# Shaping a nanobody against an archaeal helix-turn-helix protein

A phenylalanine in a short loop between two strands is the landmark of this site, which also takes in nearby strand residues and part of a helix. The target is an HTH iclR-type domain-containing protein from a Candidatus Bathyarchaeota archaeon, and the binder is a nanobody.

Target sequence, possibly one domain of the protein: MIKRRNIWRELEVGFGGGSKFRILLHLALHHKEAHTKYSLVRATGLRTPTVGEYLRTLVKLGWVKEYPFTPRTYQINIDHIVVKCFIDFLEKIKNIKGLATQ

Starting nanobody: QVQLQESGGGLVQAGGSLRLSCAVSGSTLRPYNMGWYRQAPGKQREFVASIARKGKTDYRDSVKGRFTISRDNAKNTVYLQMNSLKPEDTAVYYCNALIESPSDPGRYINYWGQGTQVTVSS

A model of the two together, with the target as the first chain:
Amino acid sequence: MIKRRNIWRELEVGFGGGSKFRILLHLALHHKEAHTKYSLVRATGLRTPTVGEYLRTLVKLGWVKEYPFTPRTYQINIDHIVVKCFIDFLEKIKNIKGLATQ
Amino acid sequence: QVQLQESGGGLVQAGGSLRLSCAVSGSTLRPYNMGWYRQAPGKQREFVASIARKGKTDYRDSVKGRFTISRDNAKNTVYLQMNSLKPEDTAVYYCNALIESPSDPGRYINYWGQGTQVTVSS
């Protein structure tokens, strides 16, 4: 069976952060949107307590902003220098010809 | 393209009142959850009040009973009535519009205004 190359999966494995990395990756790839915990659970396939714990960590780091009420949503903080660098990195990966980025 | 323009800020004595307006253009107001946030110098932007598209309101505890958010869909405008103002309320106030993706429940697009200054002197 020929596996289609998925660079996002390679980043998850290569960085060694485990499946929680999917949360950060999803937020960074969709940095223009705010996300409920429910949508992040659906997008990553992780269990709700796992998503909740990691979101609290990301908020504490200042990498994610929490918007309480209306409903409660989370959005990656593009003003944080580490996050800005990470998004730039992901954009460069998207622009490499011949990679499957879906 | 949704644009938000705040107005009604200014200088007011403690105990006074102001009414902020947020005019929405480029779309109708009806489908949006609307909110007010504020940012004092050197501090993070913080939630003040929200009003859902169906009318449910929420408030930061420190402004409950003093501030009232309302919406007028016909005028494409959201209001924040601020009574019993305190020096701690001094900040730039930002209007926020939030709309849920029709194809992805729980994903939202944020729009922000440019802000209006509120200064409360003691």
């Amino acid at each position: 069976m020929i596996k289609r190359r998925n660079i996002w999966r390679e980043l998850e494995v290569g960085f060694g952060g485990g499946s929680k990395f999917r949360i950060l990756l999803h937020l960074a790839l969709h940095h223009k949107e705010a996300h409920t915990k429910y949508s992040l659970v659906r997008a990553t396939g992780l269990r709700t307590p796992t998503v909740g714990e990691y979101l609290r960590t990301l908020v504490k780091l200042g990498w994610v902003k929490e918007y309480p009420f209306t409903p409660r949503t989370y959005q990656i903080n593009i003003d944080h220098i580490v996050v800005k660098c990470f998004i730039d990195f992901l954009e460069k990966i998207k622009n490499i010809k011949g990679l499957a980025t879906q | 393209q949704v644009q938000l323009q705040e107005s009604g800020g200014g200088l007011v004595q403690a105990g006074g009142s102001l009414r902020l307006s947020c005019a929405v253009s480029g779309s109708t107001l009806r489908p949006y959850n609307m909110g007010w946030y504020r940012q004092a110098p050197g501090k993070q932007r913080e939630f003040v009040a929200s009003i859902a598209r169906k009318g449910k309101t929420d408030y930061r505890d420190s402004v409950k009973g003093r501030f009232t958010i309302s919406r007028d869909n016909a005028k494409n405008t959201v209001y924040l009535q601020m009574n019993s103002l305190k020096p701690e309320d001094t900040a730039v106030y930002y209007c926020n519009a939030l709309i849920e993706s029709p194809s992805d429940p729980g994903r939202y697009i944020n729009y922000w205004g440019q802000g209006t200054q509120v200064t409360v002197s003691s």

All structures and outcomes here are computed from a model, so they are plausible but have not been confirmed by measurement. Numbering is sequential along each chain and follows no antibody scheme.

At the start, the nanobody's CDR3 loop pairs its backbone with target A34 and T36, while framework aromatics rest against target Y67, P68 and F69. Each trial changes the nanobody and is compared with the baseline, the best design so far.

## 1. What does L98I + G106R do?

The pair is expected to hurt and is dropped. Binder L98 only grazes target P71, whereas the G106 backbone hydrogen-bonds to target T36 and S39. The variant cannot be placed reliably on the target. Arginine may crowd the spot where glycine fits, but either change could be responsible.

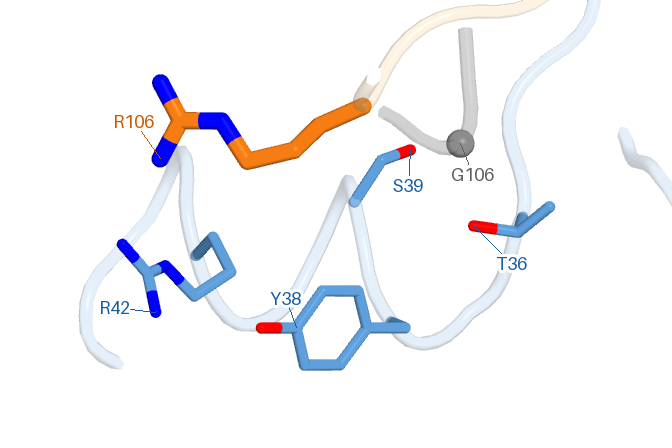
G106R near target T36, Y38, S39 and R42, with the old side chain gray, the new one orange and target residues blue. Throughout, dashed lines are the polar contacts of just the one model drawn; a bond that most other predictions lack is treated as absent in the text.

## 2. How does Y108L fare?

The predicted effect is negative, so tyrosine stays. In CDR3, Y108 pairs its backbone with target A34 and lies against A34, T36, P71 and T73. Leucine yields no dependable binding geometry, perhaps because it cannot cover the surface that a broad ring does.

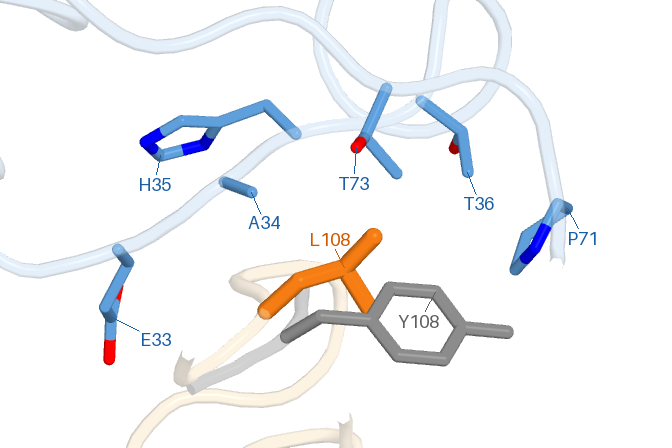
Y108L laid onto the earlier design's pose, with target A34, T36, P71 and T73.

## 3. What follows from I51T?

This CDR2 change is predicted to be tolerated, with no gain to carry forward. Neither isoleucine nor the more polar threonine keeps a lasting contact with the target.

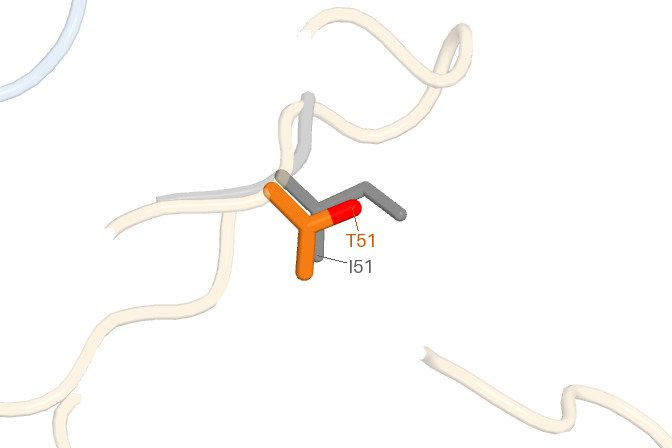
I51T, with no target residue near enough to draw.

## 4. What happens with N110I?

The change is expected to help, and it enters the baseline. This CDR3 position gives up a hydrogen bond to target Q75 and instead packs against target Y67. Covering an aromatic ring with a nonpolar side chain is probably worth more than a polar bond that competes with water.

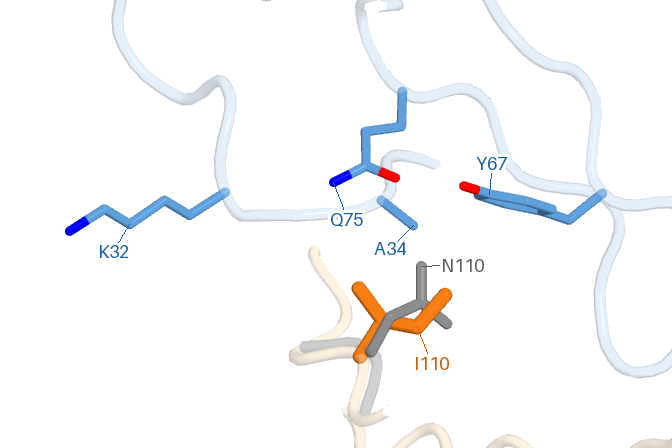
N110I among target K32, A34, Y67 and Q75.

## 5. What comes of G106R + I109E?

Together they are predicted to be very damaging, and neither is kept. In the baseline, G106 hydrogen-bonds to target T36, while its CDR3 neighbor I109 has no stable partner on the target. The model finds no trustworthy arrangement for the variant. G106R is the common suspect with trial 1, although the glutamate's charge may also contribute.

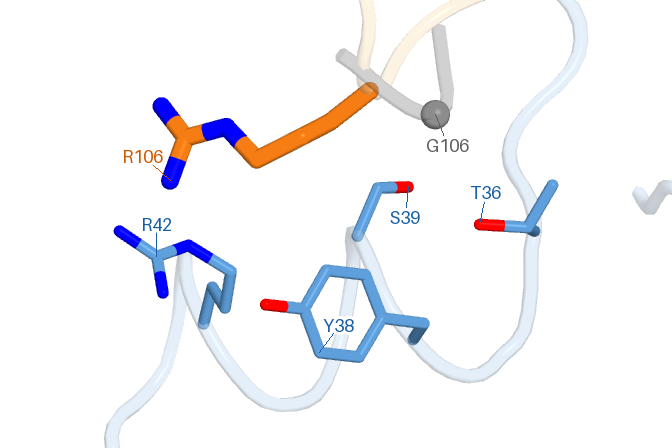
G106R beside target T36, Y38, S39 and R42.

## 6. How does D58N + S101L compare?

The predicted effect is positive, and both changes join the baseline. In CDR2, N58 leans on target F69 as aspartate does, but without the charge. In CDR3, L101 brushes target E33, where serine has no regular contact. A neutral group may suit the phenylalanine better, though the two contributions cannot be separated.

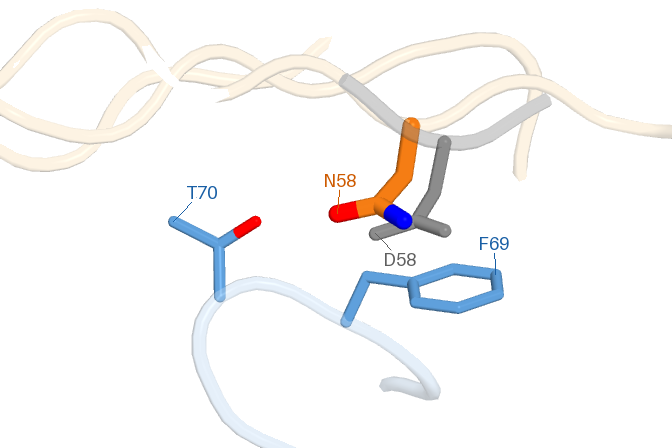
D58N next to target F69 and T70.

## 7. What does A52S + Y108L do?

This combination is expected to hurt badly, so the baseline stands. In CDR2, S52 loses alanine's faint contact with target T70. Binder L108 keeps the backbone bond to target A34 but trades packing on P71 for H35. Hydrogen bonds from binder N33 to target T70 and from binder G106 to target T36 also go. Trial 2 suggests that losing the ring explains at least part of the harm.

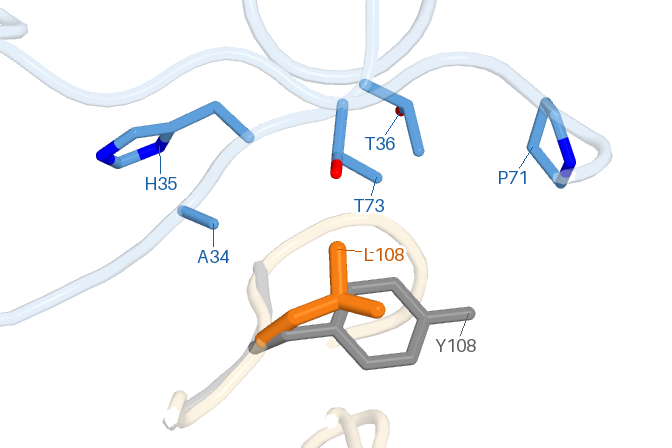
Y108L with target A34, H35, T36, P71 and T73.

## 8. What is the effect of N96I?

It is predicted to be highly advantageous and becomes part of the baseline. At the base of CDR3, asparagine makes no persistent contact, whereas isoleucine packs against both target Y67 and F69. Binder Y37 also gains contact with target F69, and binder K56 with target T70.

The salt bridge from binder D104 to target R42 is lost, as is the packing of binder W112 on target Y67. A fuller hydrophobic cluster around the two target rings appears to outweigh both losses.

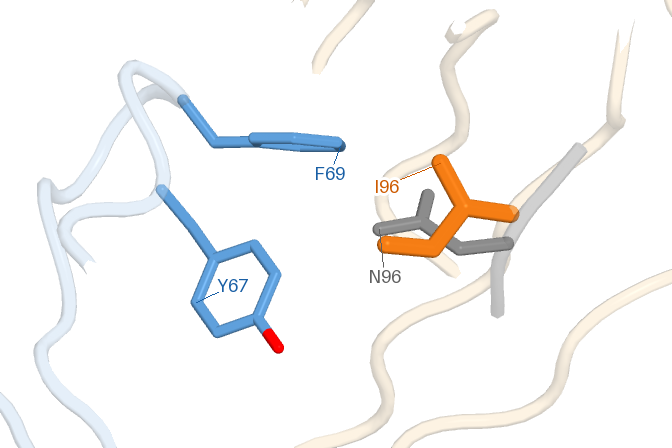
N96I beside target Y67 and F69.

## 9. How does A52T + G106N fare?

The predicted effect is strongly negative, and the pair is discarded. Binder T52 grazes target T70, as alanine does. Binder N106 keeps the backbone pairing with target T36, adds a hydrogen bond to it and packs against T36, Y38 and S39. However, the backbone bond to target S39 disappears, and binder K56 and R107 stop packing on target T70 and H30, respectively. These mixed shifts do not readily explain so large a setback.

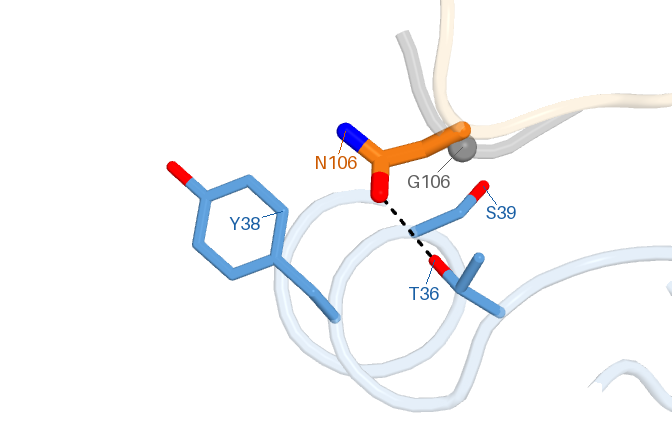
G106N with target T36, Y38 and S39.

## 10. What happens with I109S?

Serine is expected neither to help nor to hurt, so I109 remains. Although it lies between two interface residues of CDR3, this position does not consistently engage the target with either side chain.

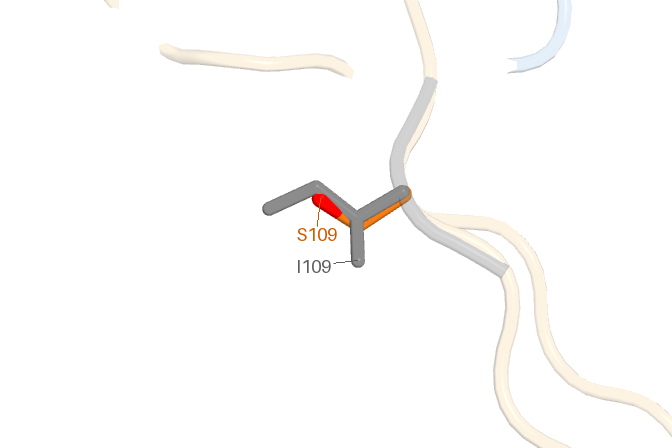
I109S, with no target residue within drawing range.

## 11. What follows from G106V + R107N?

The pair is predicted to be severely damaging and is set aside. Binder V106 only skims target T36 and S39, losing glycine's backbone bonds. Binder N107 replaces arginine's contacts with target H30 and its salt bridge to E33 with hydrogen bonds to E33, H35 and S39. Binder D104 regains its salt bridge to target R42. Branched valine plausibly disrupts the backbone pairing, but this trial does not isolate it.

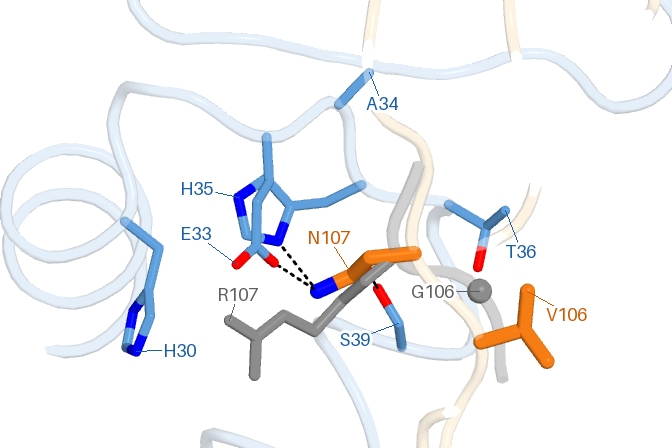
G106V and R107N among target H30, E33, H35, T36 and S39.

## 12. What comes of G106R + I110F?

These changes are expected to hurt greatly, and the baseline holds. They replace the glycine bonded to target T36 and S39 and the isoleucine nestled against target A34, Y67 and Q75. No credible complex emerges, so crowding by either larger side chain is only a guess.

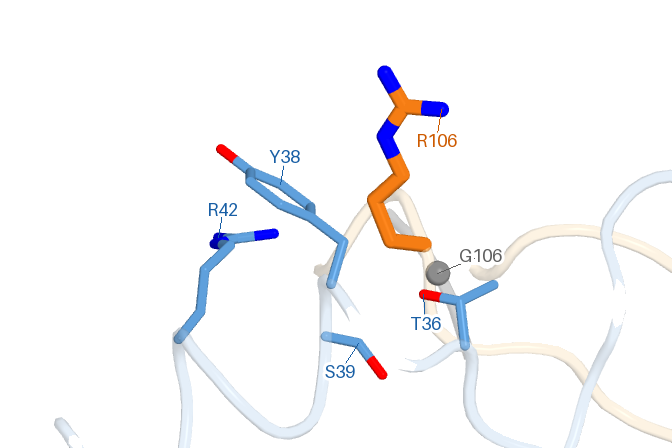
G106R near target T36, Y38, S39 and R42.

## 13. How does N58T compare?

The predicted effect is neutral, and asparagine stays. In the current baseline, N58 hydrogen-bonds to target T70 and the backbone of P68. Threonine touches both only lightly, while binder Y108 gains packing on target T36. The two bonds seem to add little net benefit.

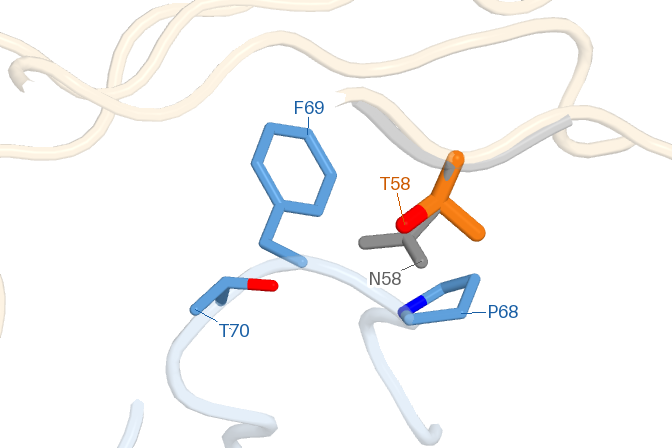
N58T beside target P68, F69 and T70.

## 14. What does Y108K do?

Lysine is predicted to be very damaging and is not adopted. It keeps the backbone bond to target A34 but loses the ring's packing on A34, P71 and T73. Elsewhere, binder N33 and G106 lose bonds to target T70 and T36, and binder Y37 stops packing on target F69. New packing by binder Y32, N33 and L98 does not compensate. As with leucine, the missing ring seems to unsettle the wider interface.

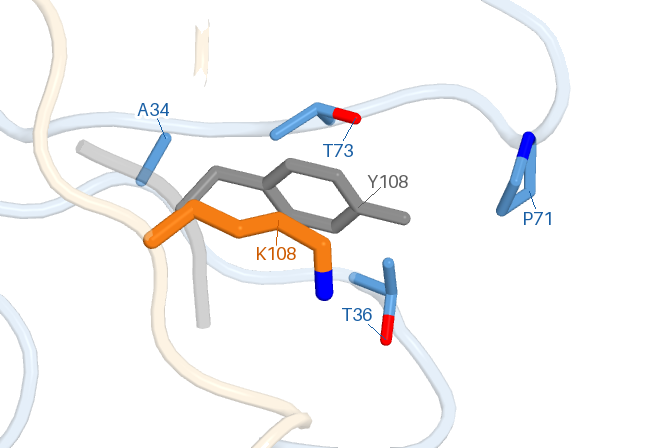
Y108K with target A34, T36, P71 and T73.

## 15. What is the effect of S50V?

This CDR2 change is expected to hurt, so serine is retained. Valine still meets target F69 but has no hydroxyl to bond with the backbone of target P68. Binder Y37 and F47 lose their packing on F69, and binder N33 packs on that ring instead of bonding to target T70. A small polar side chain probably helps seat this target loop.

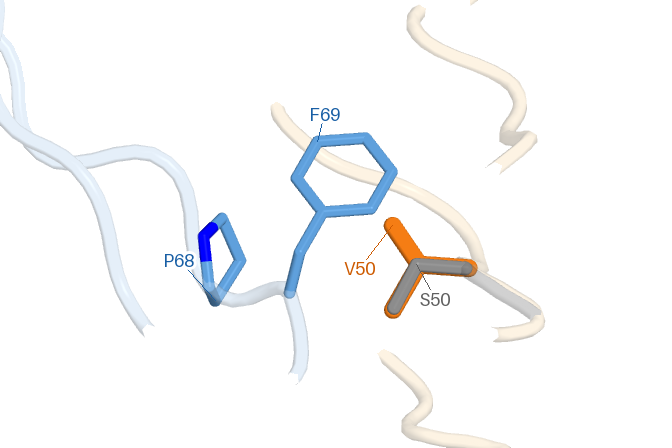
S50V next to target P68 and F69.

## 16. How does N58V fare?

Valine is predicted to be tolerated, leaving the baseline as it is. Like threonine, it swaps the hydrogen bonds to target P68 and T70 for glancing contact, which again suggests that those bonds are dispensable.

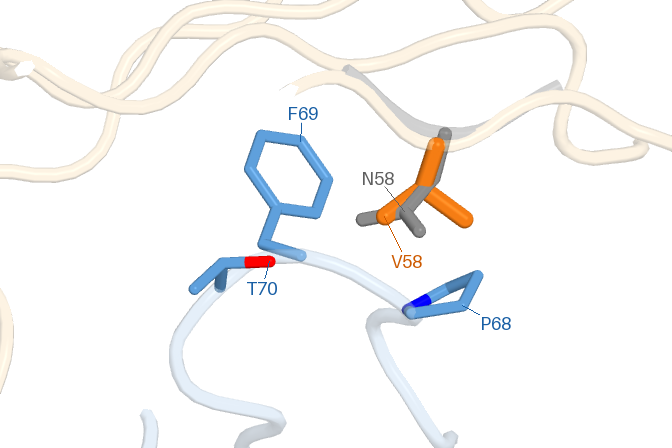
N58V near target P68, F69 and T70.

## 17. What happens with R107S?

Little effect is predicted, and arginine stays. Serine gives up the salt bridge to target E33, the bond to H30 and the packing on H30 and H35, and instead hydrogen-bonds to H35. Binder Y108 shifts packing from target A34 to T36. Arginine thus seems replaceable, which points toward G106V in trial 11, although R107N is untested alone.

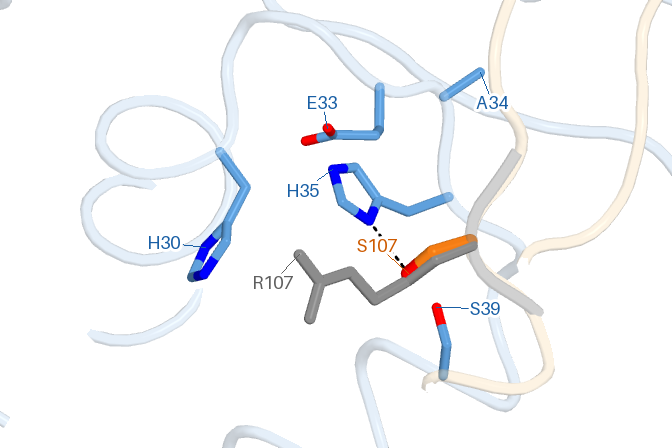
R107S among target H30, E33, A34, H35 and S39.

## 18. What follows from I110V?

The change is predicted to be tolerated but brings no advantage, so isoleucine is kept. The shorter valine no longer packs on target A34 or Q75, yet it still reaches Y67. Together with trial 4, this suggests that Y67 is the contact that counts here.

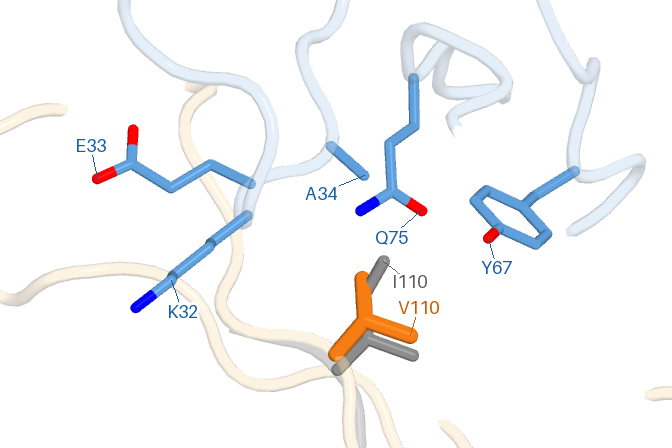
I110V with target K32, E33, A34, Y67 and Q75.

## The resulting design

The best design carries D58N + N96I + S101L + N110I. It is predicted to be far better than the starting nanobody, and its interface is modelled with confidence.

Final sequence: QVQLQESGGGLVQAGGSLRLSCAVSGSTLRPYNMGWYRQAPGKQREFVASIARKGKTNYRDSVKGRFTISRDNAKNTVYLQMNSLKPEDTAVYYCIALIELPSDPGRYIIYWGQGTQVTVSS

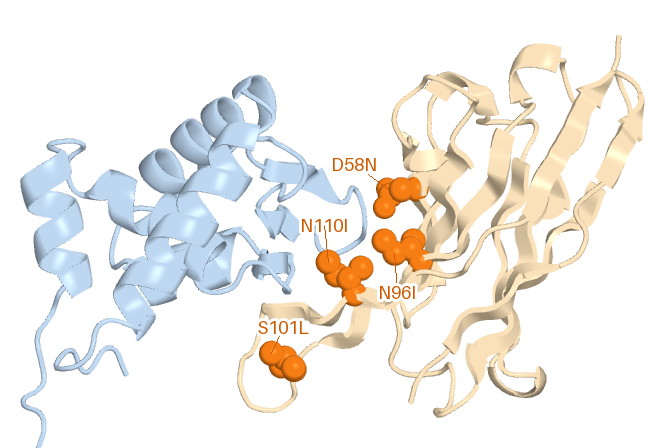
The final complex, with the target pale blue, the binder pale orange and the side chains that differ from the start as orange spheres.

## What this target wants from a binder

The predictions favor a hydrophobic surface around target Y67 and F69. In the binder, that means isoleucine at 96 and isoleucine or valine at 110, alongside Y37, F47 and L98. Nonpolar is not better everywhere, however: binder position 50 does better with serine, which bonds to the target backbone, than with valine.

Along target A34 to T36, the predictions favor CDR3 backbone pairing, with tyrosine at 108 and glycine at 106. Avoid leucine or lysine at 108. Replacing G106 also looks risky, since every variant that does so fares worse, though each carries a second change.

There is more freedom at binder 58, where asparagine, threonine and valine perform alike, and at 107, where serine can stand in for arginine. Binder positions 51 and 109 lie outside the modelled interface and are predicted to accept the small polar side chains tried there.